# Editing an antibody Fv against FAD assembly factor SdhE

Target, bacterial SdhE: MEHDLIVNHLTKLHWACRRGMLELDVLLGNFLKEAYPGLPVEEKKIFVELLECADTDLFAWLLGQEKPAEGKFAKITEAIRCHAQSRVQL

Starting Fv, numbered sequentially along each chain: VH: EVQLVESGGGLVQPGGSLRLSCAASGFTLSSYRIHWVRQAPGKGLEWVASIYVDLGIISYADSVKGRFTISADTSKNTAYLQMNSLRAEDTAVYYCARLTLILAGSGGFSLTLVYWGQGTLVTVSS VL: DIQMTQSPSSLSASVGDRVTITCRASQSIYNVLAWYQQKPGKAPKLLIYSASYLQSGVPSRFSGSRSGTDFTLTISSLQPEDFATYYCQQGFITPLTFGQGTKVEIK

The two are predicted to dock like this:
């Protein structure tokens, strides 16, 4: 995908966040709606790249406790996880 | 306090229609994924449909596709299940439930059906 | 679709017994498995989520475990209020699917 064109194309981003996994759809969708607009352009591009990763990797990084092998994803996956904590019910 | 209250159940003939309501209080319905789950008398639980208004996500079980429509009215904080072309096998108690994010250990997350309504009975019979 | 095979369909037990109920998923669901308790005329009540975590307000005699695609609910010492039907449920992908249930009856 051409990352620069997608960064501002919310319809395509909403579609890319729909993975068919219940937990991923919610975490990615909430982040896209609530936190993504406030990201620097450089982080927006990294988020778009993150959406190209395999669902099993995303599940492990976002829902599980594995860290991304590629260091460029460390910051964005932590941002998504921190955002998710704001919605946690105790 | 989080509450879900179903209504609109009743007796209907095969081929008929009913609309179920799931009135939410204590939270903004559009910000959560709302599920309909049914239970035929003496039987187990079967997922029917879900909607997440703010994310634009709607899903249906194959058994109800084309016959049932899930929707919401955010101004009334209420989800709906429009049931058309009803069949005897649609007879069940219909529950609505809210998918809720909770912590799973140190740093993990789970999305689970934590809050359920009391259910509303739909009987499809001649 | 993911099938959840739950066993046994029913069991009889006495107060104080250790009770074990199992579910097997037809494919990997990771740990995305919940256990519910349901009493007649009531909605299901969440007991265990993510295979092994105890929901708030649920007694510690309930526990859950996972081995691959096999999941187990254990009641360490059955109490009178535990006579109910128990369901497992995978929450990994839609359609969400439940086991057929296990009715726990007084002996």
């Amino acid at each position: 995908m051409e990352h620069d064109l997608i960064v501002n194309h919310l319809t395509k981003l909403h579609w890319a966040c729909r993975r068919g996994m219940l937990e991923l759809d919610v975490l990615l969708g909430n982040f896209l709606k609530e936190a993504y607009p406030g990201l620097p352009v450089e982080e927006k591009k990294i988020f778009v790249e993150l959406l190209e990763c395999a669902d099993t990797d995303l599940f492990a990084w976002l829902l599980g406790q594995e860290k991304p092998a590629e260091g460029k994803f460390a910051k964005i996956t932590e941002a998504i996880r921190c955002h998710a904590q704001s919605r946690v019910q105790l | 306090e989080v509450q879900l209250v179903e209504s609109g159940g009743g007796l209907v003939q095969p081929g008929g229609s009913l609309r179920l309501s799931c009135a939410a209080s204590g939270f903004t319905l559009s910000s959560y994924r709302i599920h309909w789950v049914r239970q035929a008398p003496g039987k187990g639980l079967e997922w029917v449909a879900s909607i997440y208004v703010d994310l634009g996500i709607i899903s249906y079980a194959d058994s109800v596709k084309g016959r049932f429509t899930i929707s919401a009215d955010t101004s009334k904080n209420t989800a709906y299940l429009q049931m058309n072309s009803l069949r005897a096998e649609d007879t069940a108690v219909y529950y609505c439930a809210r998918l809720t994010l909770i912590l799973a250990g140190s740093g993990g997350f789970s999305l689970t059906l934590v809050y359920w309504g009391q259910g509303t009975l739909v009987t499809v019979s001649s | 679709d993911i099938q959840m095979t739950q066993s046994p369909s029913s069991l009889s037990a006495s107060v104080g017994d250790r009770v074990t109920i199992t579910c097997r998923a037809s494919q990997s669901i990771y740990n995305v498995l919940a256990w519910y308790q349901q009493k007649p005329g009531k909605a299901p009540k969440l007991l265990i989520y993510s295979a092994s975590y105890l929901q708030s307000g649920v007694p510690s005699r309930f526990s859950g475990s996972r081995s691959g695609t096999d999941f187990t609910l254990t009641i360490s010492s059955l109490q009178p209020e535990d006579f109910a039907t128990y369901y497992c449920q995978q929450g990994f992908i839609t359609p969400l699917t439940f086991g057929q249930g296990t009715k726990v009856e007084i002996k």

Every structure described here, and every gain, loss or tie in binding, is a computed estimate rather than a measurement.

## Heavy-chain I102→L + light-chain F92→L

Q: Heavy-chain I102, in CDR-H3, grazes target V88 and Q89. Light-chain F92, in CDR-L3, rests on target M21 and shares a backbone hydrogen bond with L22. Which is predicted to bind more strongly, the candidate with both leucines or the starting Fv?

A: The candidate appears stronger and becomes the parent sequence for further edits. Heavy-chain L102 settles against target Q89, and light-chain L92 keeps the old contacts. Heavy-chain I57 also meets target R18, and light-chain T94 meets target L22. Closer packing may explain the gain, but this candidate cannot separate the two edits.

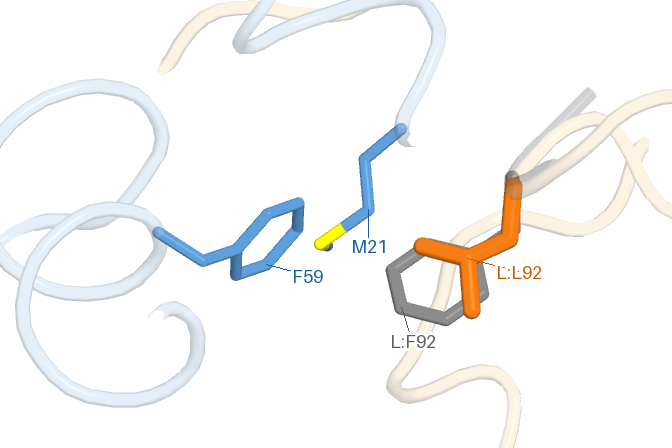
Light-chain F92→L beside target M21 and F59, with the old side chain gray, the new one orange and target residues blue. These views use one predicted model apiece and draw its polar contacts as dashes; the text follows the consensus of the predictions, so the two can differ.

## Heavy-chain L101→F + light-chain Y53→K

Q: Heavy-chain L101, in CDR-H3, lies against target A84, R87 and V88 and pairs backbones with Q89. Light-chain Y53, in CDR-L2, has no lasting target contact. Are these edits harmful or helpful to predicted binding?

A: Very harmful, apparently, so the parent sequence stays. Heavy-chain F101 keeps those contacts and adds target V26 and L27. Light-chain K53 remains unengaged, and light-chain T94 loses target L22. The ring may crowd its site, but the contacts do not explain so large a drop.

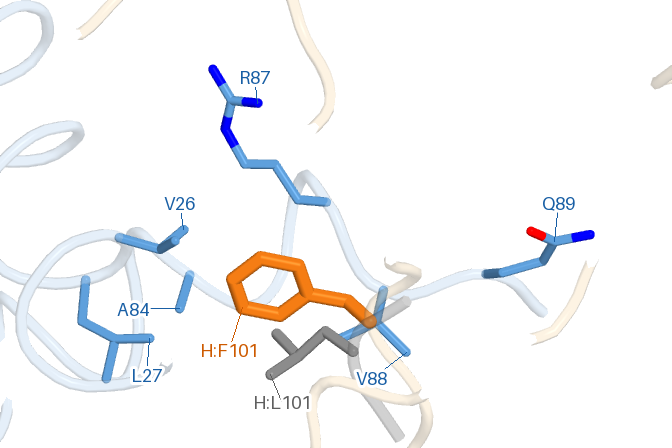
Heavy-chain L101→F among target V26, L27, A84, R87, V88 and Q89.

## Heavy-chain L99→G + heavy-chain F109→D

Q: In CDR-H3, L99 touches target L22, while F109 lies across target R81, A84, Q85 and V88 and pairs backbones with L63. Do glycine and aspartate here enhance modelled binding?

A: No, it is greatly diminished, and neither edit is kept. G99 has no stable partner, and D109 only brushes target E23. The binder shifts, losing further contacts with target A84, R87 and Q89. Removing two hydrophobic side chains while adding a charge probably undermines the loop's seating.

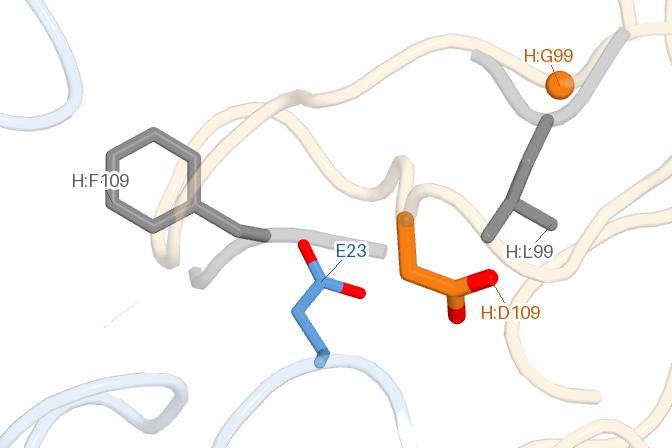
Heavy-chain L99→G + F109→D with target E23, the old binder laid onto the new pose.

## Light-chain Y30→S

Q: Y30, in CDR-L1, covers target M21, T56 and F59. Does the serine candidate retain, exceed or fall short of the parent sequence's predicted binding?

A: It falls short and is set aside. S30 makes only faint contact with target F59, and light-chain T94 and L96 both lose target L22. Serine keeps a hydroxyl but lacks the ring, suggesting that this largely nonpolar patch needs tyrosine's broad surface.

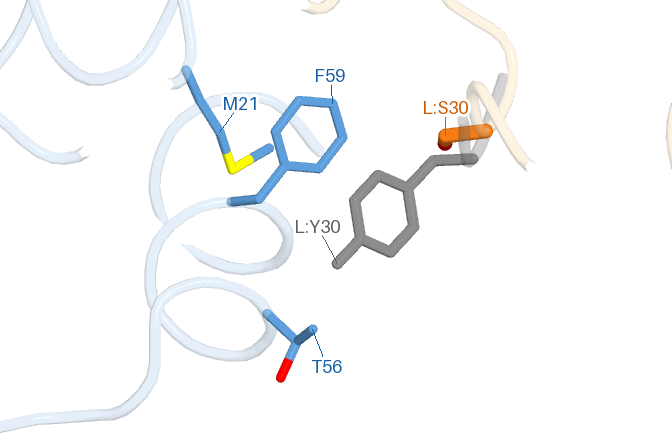
Light-chain Y30→S beside target M21, T56 and F59.

## Heavy-chain S31→N + light-chain L92→F

Q: Heavy-chain S31, in CDR-H1, has a backbone hydrogen bond with target R87. Light-chain L92, here returned to phenylalanine, touches target M21 and pairs backbones with L22. Which is expected to bind more strongly, candidate or parent sequence?

A: The parent sequence, by a wide margin, and it stays. Both edited positions keep their contacts. Light-chain V32 gains target E23, but light-chain T94 and L96 lose target L22. The larger ring may disturb CDR-L3 packing, though the asparagine could also contribute.

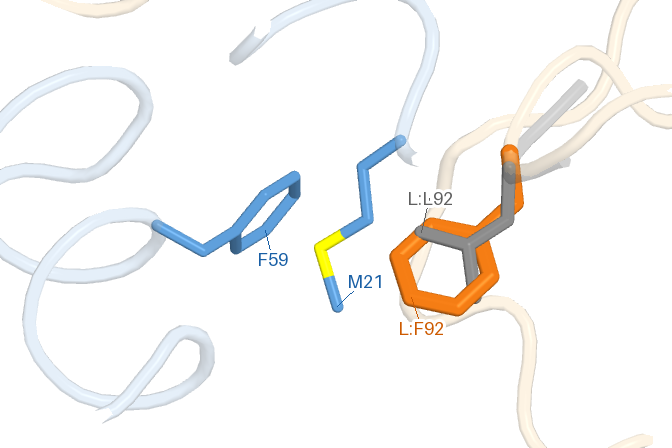
Light-chain L92→F beside target M21 and F59.

## Light-chain L92→Y

Q: The same leucine, which contacts target M21 and L22, now changes alone. Is tyrosine harmful or helpful to computed binding?

A: Harmful, apparently, so leucine remains. Y92 preserves the local contacts, yet heavy-chain Y52 and D54 lose hydrogen bonds to target R87 and K33, and heavy-chain I57 leaves target R18. Together with the phenylalanine results, this suggests that an aromatic ring here subtly alters how the whole Fv sits.

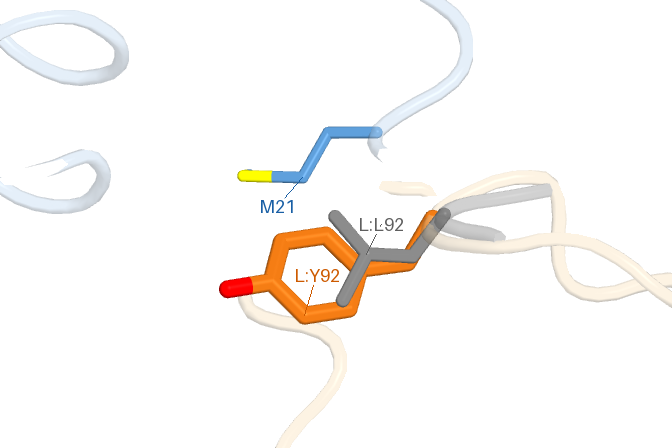
Light-chain L92→Y beside target M21.

## Heavy-chain G108→S + light-chain Y30→E

Q: Heavy-chain G108, in CDR-H3, skims target L63, G64, Q65 and R81. Light-chain Y30 rests on target M21, T56 and F59. Does this candidate enhance predicted binding?

A: No, it is sharply diminished, and the parent sequence stands. The candidate cannot be placed reliably on the target, so its contacts are unknown. Losing the tyrosine is already costly alone, and glutamate probably suits that nonpolar patch poorly. The serine's share is unclear.

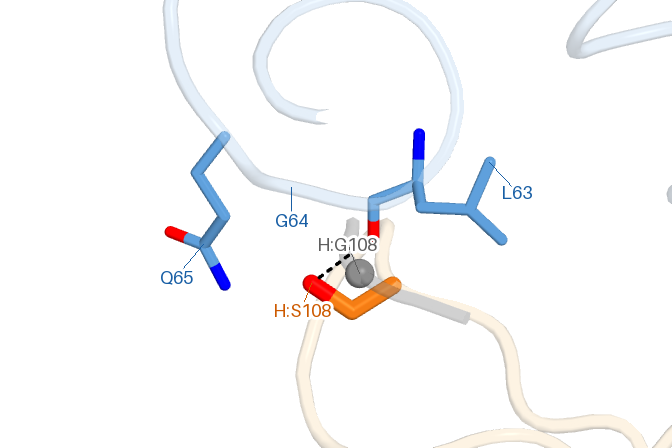
Heavy-chain G108→S near target L63, G64 and Q65.

## Heavy-chain D54→S + light-chain Y30→T

Q: Heavy-chain D54, in CDR-H2, has a backbone hydrogen bond with target K33, and light-chain Y30 covers target M21, T56 and F59. Does the candidate match, exceed or fall short of the parent sequence in modelled binding?

A: It falls far short and is dropped. No dependable bound arrangement emerges from which to read contacts. Threonine is probably too small to replace the ring, although removing the aspartate's charge may matter too.

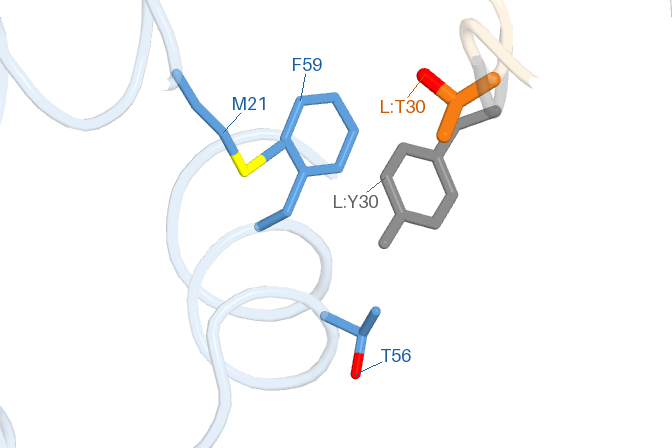
Light-chain Y30→T beside target M21, T56 and F59.

## Heavy-chain G107→S + heavy-chain S110→T

Q: In CDR-H3, G107 has a backbone hydrogen bond with target R81, and S110 just reaches target E23. Which ranks higher in predicted binding, this candidate or the parent sequence?

A: The candidate appears stronger, and both edits are carried forward. S107 keeps the bond with R81, while T110 forms a hydrogen bond to E23, which light-chain V32 now also contacts. Hydrogen bonds to target R87 and Q65 are lost elsewhere. Better engagement of E23 may outweigh those losses, or replacing glycine may steady the loop; neither edit is tested alone.

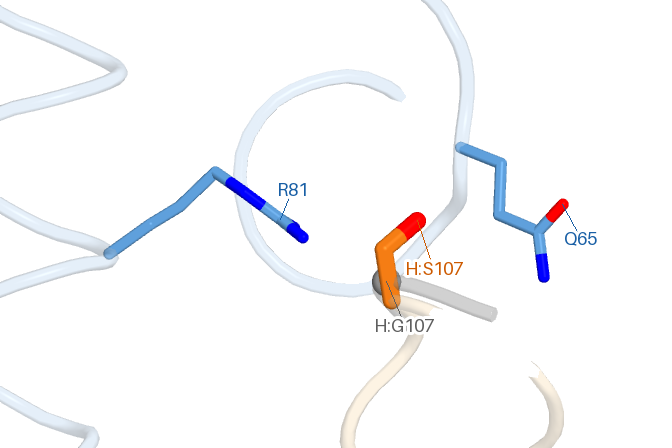
Heavy-chain G107→S near target Q65 and R81.

## Heavy-chain G108→P

Q: G108 lies in light contact with target L63, G64, Q65 and R81. Is proline expected to harm or help binding?

A: To harm it severely, so glycine stays. P108 grazes only L63 and G64. Heavy-chain S31 regains its bond with target R87, but heavy-chain L101, L102 and S107 lose their holds on target R87, Q89 and R81, respectively. Proline restricts the backbone and probably prevents a loop shape that glycine allows.

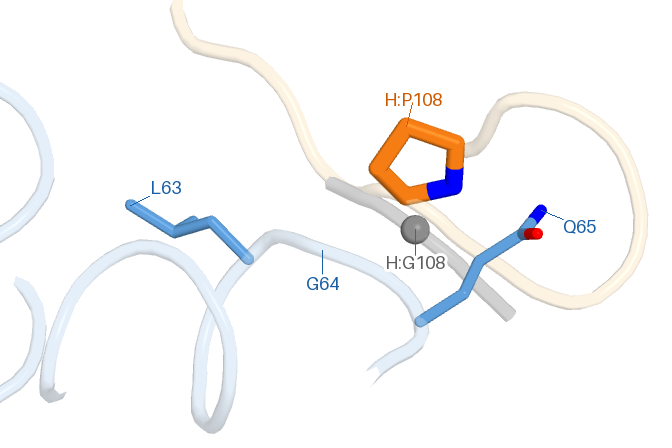
Heavy-chain G108→P near target L63, G64 and Q65.

## Heavy-chain F109→L

Q: F109 now leans on target R81 and V88 and pairs backbones with L63. Does leucine enhance computed binding?

A: No, it is essentially unaltered, and the parent sequence is retained. L109 keeps the backbone bond and rests its side chain on L63 instead, while heavy-chain R98 loses a hydrogen bond to target Q89. A sizeable hydrophobic residue seems sufficient here, aromatic or not.

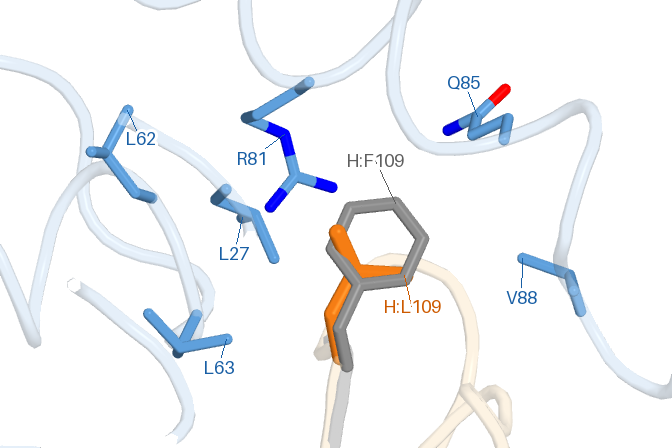
Heavy-chain F109→L among target L27, L62, L63, R81, Q85 and V88.

## Heavy-chain L55→E + light-chain V32→W

Q: Heavy-chain L55, in CDR-H2, sits against target G29 and has a backbone hydrogen bond with R18. Light-chain V32, in CDR-L1, touches target E23 and F59. Does the candidate retain, exceed or fall short of the parent sequence's predicted binding?

A: It falls far short, and both edits are discarded. Its placement is too uncertain to assign contacts. A charge pressed against the target helix, or tryptophan crowding a valine-sized space, could be responsible.

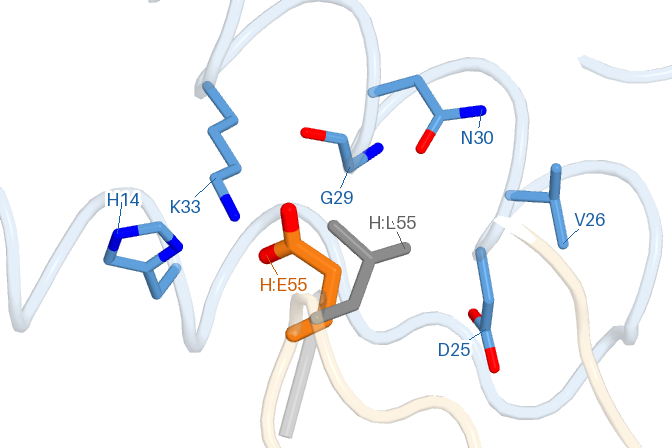
Heavy-chain L55→E, laid onto the parent sequence's pose, with target H14, D25, V26, G29, N30 and K33.

## Heavy-chain L55→M

Q: Only L55 changes here, at its site by target G29 and R18. Which is modelled to bind more strongly, the methionine candidate or the parent sequence?

A: The parent sequence, by far, so leucine is kept. M55 reaches target H14 and C17 as well as G29, and target D25 gains a salt bridge with heavy-chain R33 and contact with heavy-chain I57. Heavy-chain D54 trades its hydrogen bond with target K33 for packing, and light-chain Y30 loses target M21. These mixed changes do not readily explain the size of the drop.

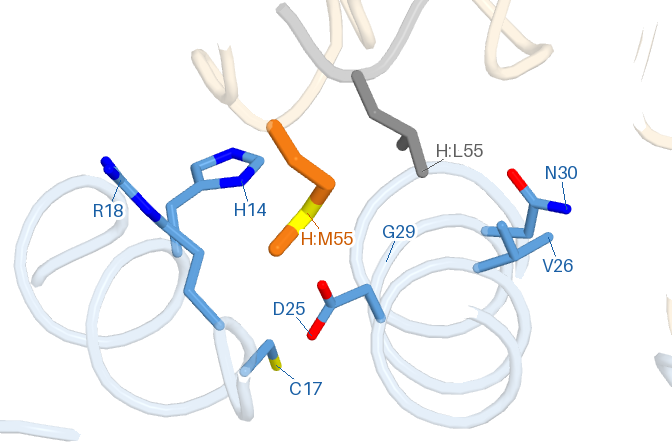
Heavy-chain L55→M among target H14, C17, R18, D25, V26, G29 and N30.

## Heavy-chain D54→E + heavy-chain S107→Y

Q: Heavy-chain D54 holds target K33 through a salt bridge and a backbone hydrogen bond, and heavy-chain S107 has a backbone bond with target R81. Is this pair of edits harmful or helpful to predicted binding?

A: Harmful, apparently, and the parent sequence is unchanged. Both backbone bonds survive, and Y107 adds contact with target P68. E54 forms its salt bridge with target R87 instead and comes close to target E34. Repulsion between the glutamates is a plausible cost, though the tyrosine cannot be excluded.

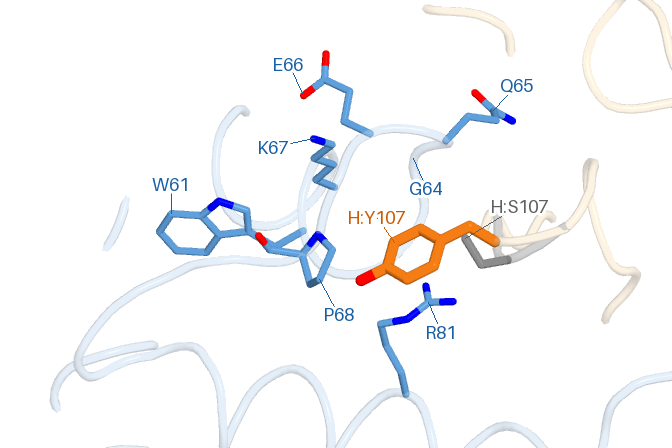
Heavy-chain S107→Y near target W61, G64, Q65, E66, K67, P68 and R81.

## Heavy-chain R33→Y

Q: R33, in CDR-H1, lies against target L22. Does tyrosine enhance predicted binding?

A: Yes, greatly, and the edit is kept. Y33 contacts both L22 and V26 on the target helix. An uncharged aromatic ring probably suits these hydrophobic side chains better than arginine, whose charge is costly to bury.

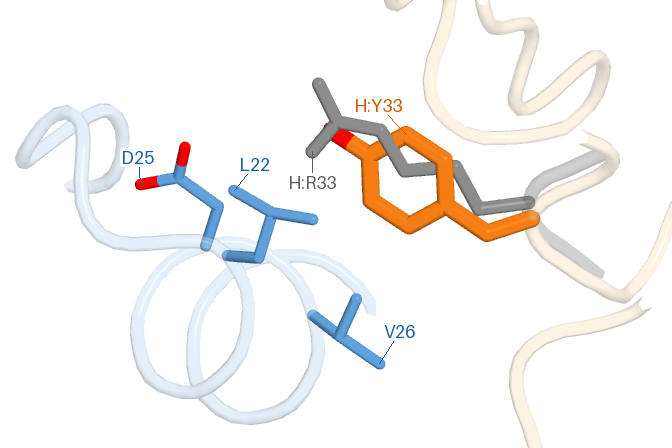
Heavy-chain R33→Y beside target L22, D25 and V26.

## Heavy-chain R33→Y + I102→L + G107→S + S110→T + light-chain F92→L

The best design overall combines these edits. It is predicted to bind far more strongly than the starting Fv, and its interface is modelled with confidence.

Final Fv: VH: EVQLVESGGGLVQPGGSLRLSCAASGFTLSSYYIHWVRQAPGKGLEWVASIYVDLGIISYADSVKGRFTISADTSKNTAYLQMNSLRAEDTAVYYCARLTLLLAGSSGFTLTLVYWGQGTLVTVSS VL: DIQMTQSPSSLSASVGDRVTITCRASQSIYNVLAWYQQKPGKAPKLLIYSASYLQSGVPSRFSGSRSGTDFTLTISSLQPEDFATYYCQQGLITPLTFGQGTKVEIK

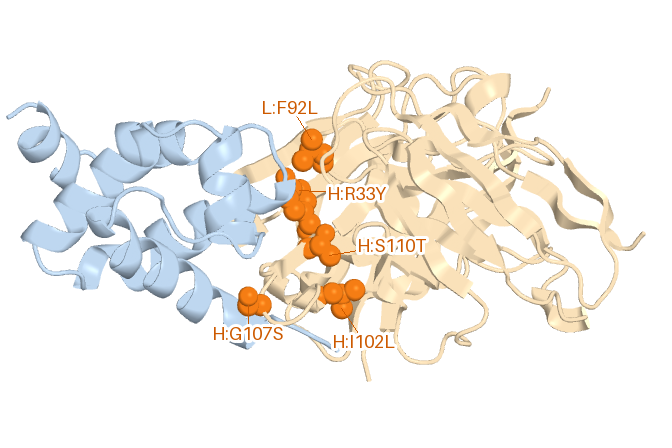
The final complex, with the target pale blue, the binder pale orange and side chains that differ from the start as orange spheres.

## What SdhE wants from a binder

The predictions favor well-fitted nonpolar cover over target M21, L22, V26 and F59. Tyrosine suits heavy-chain 33 and light-chain 30, whereas light-chain 92 does better with leucine than with either aromatic residue tried. Heavy-chain 55, against target G29, also favors leucine.

CDR-H3 carries much of the remaining interface. Its L101 and L102 lie along target A84 to Q89, and position 109 accepts phenylalanine or leucine. Small polar residues at heavy-chain 107 and 110 are favored as a pair, with hydrogen bonds to target R81 and E23, and glycine is the safest choice at heavy-chain 108.

The predictions argue against shrinking light-chain Y30, or placing proline at heavy-chain 108 or methionine at heavy-chain 55. Paired edits also cast doubt on acidic residues at hydrophobic contacts and on larger rings at heavy-chain 101 and light-chain 32. Reaching more of the target does not by itself improve predicted binding.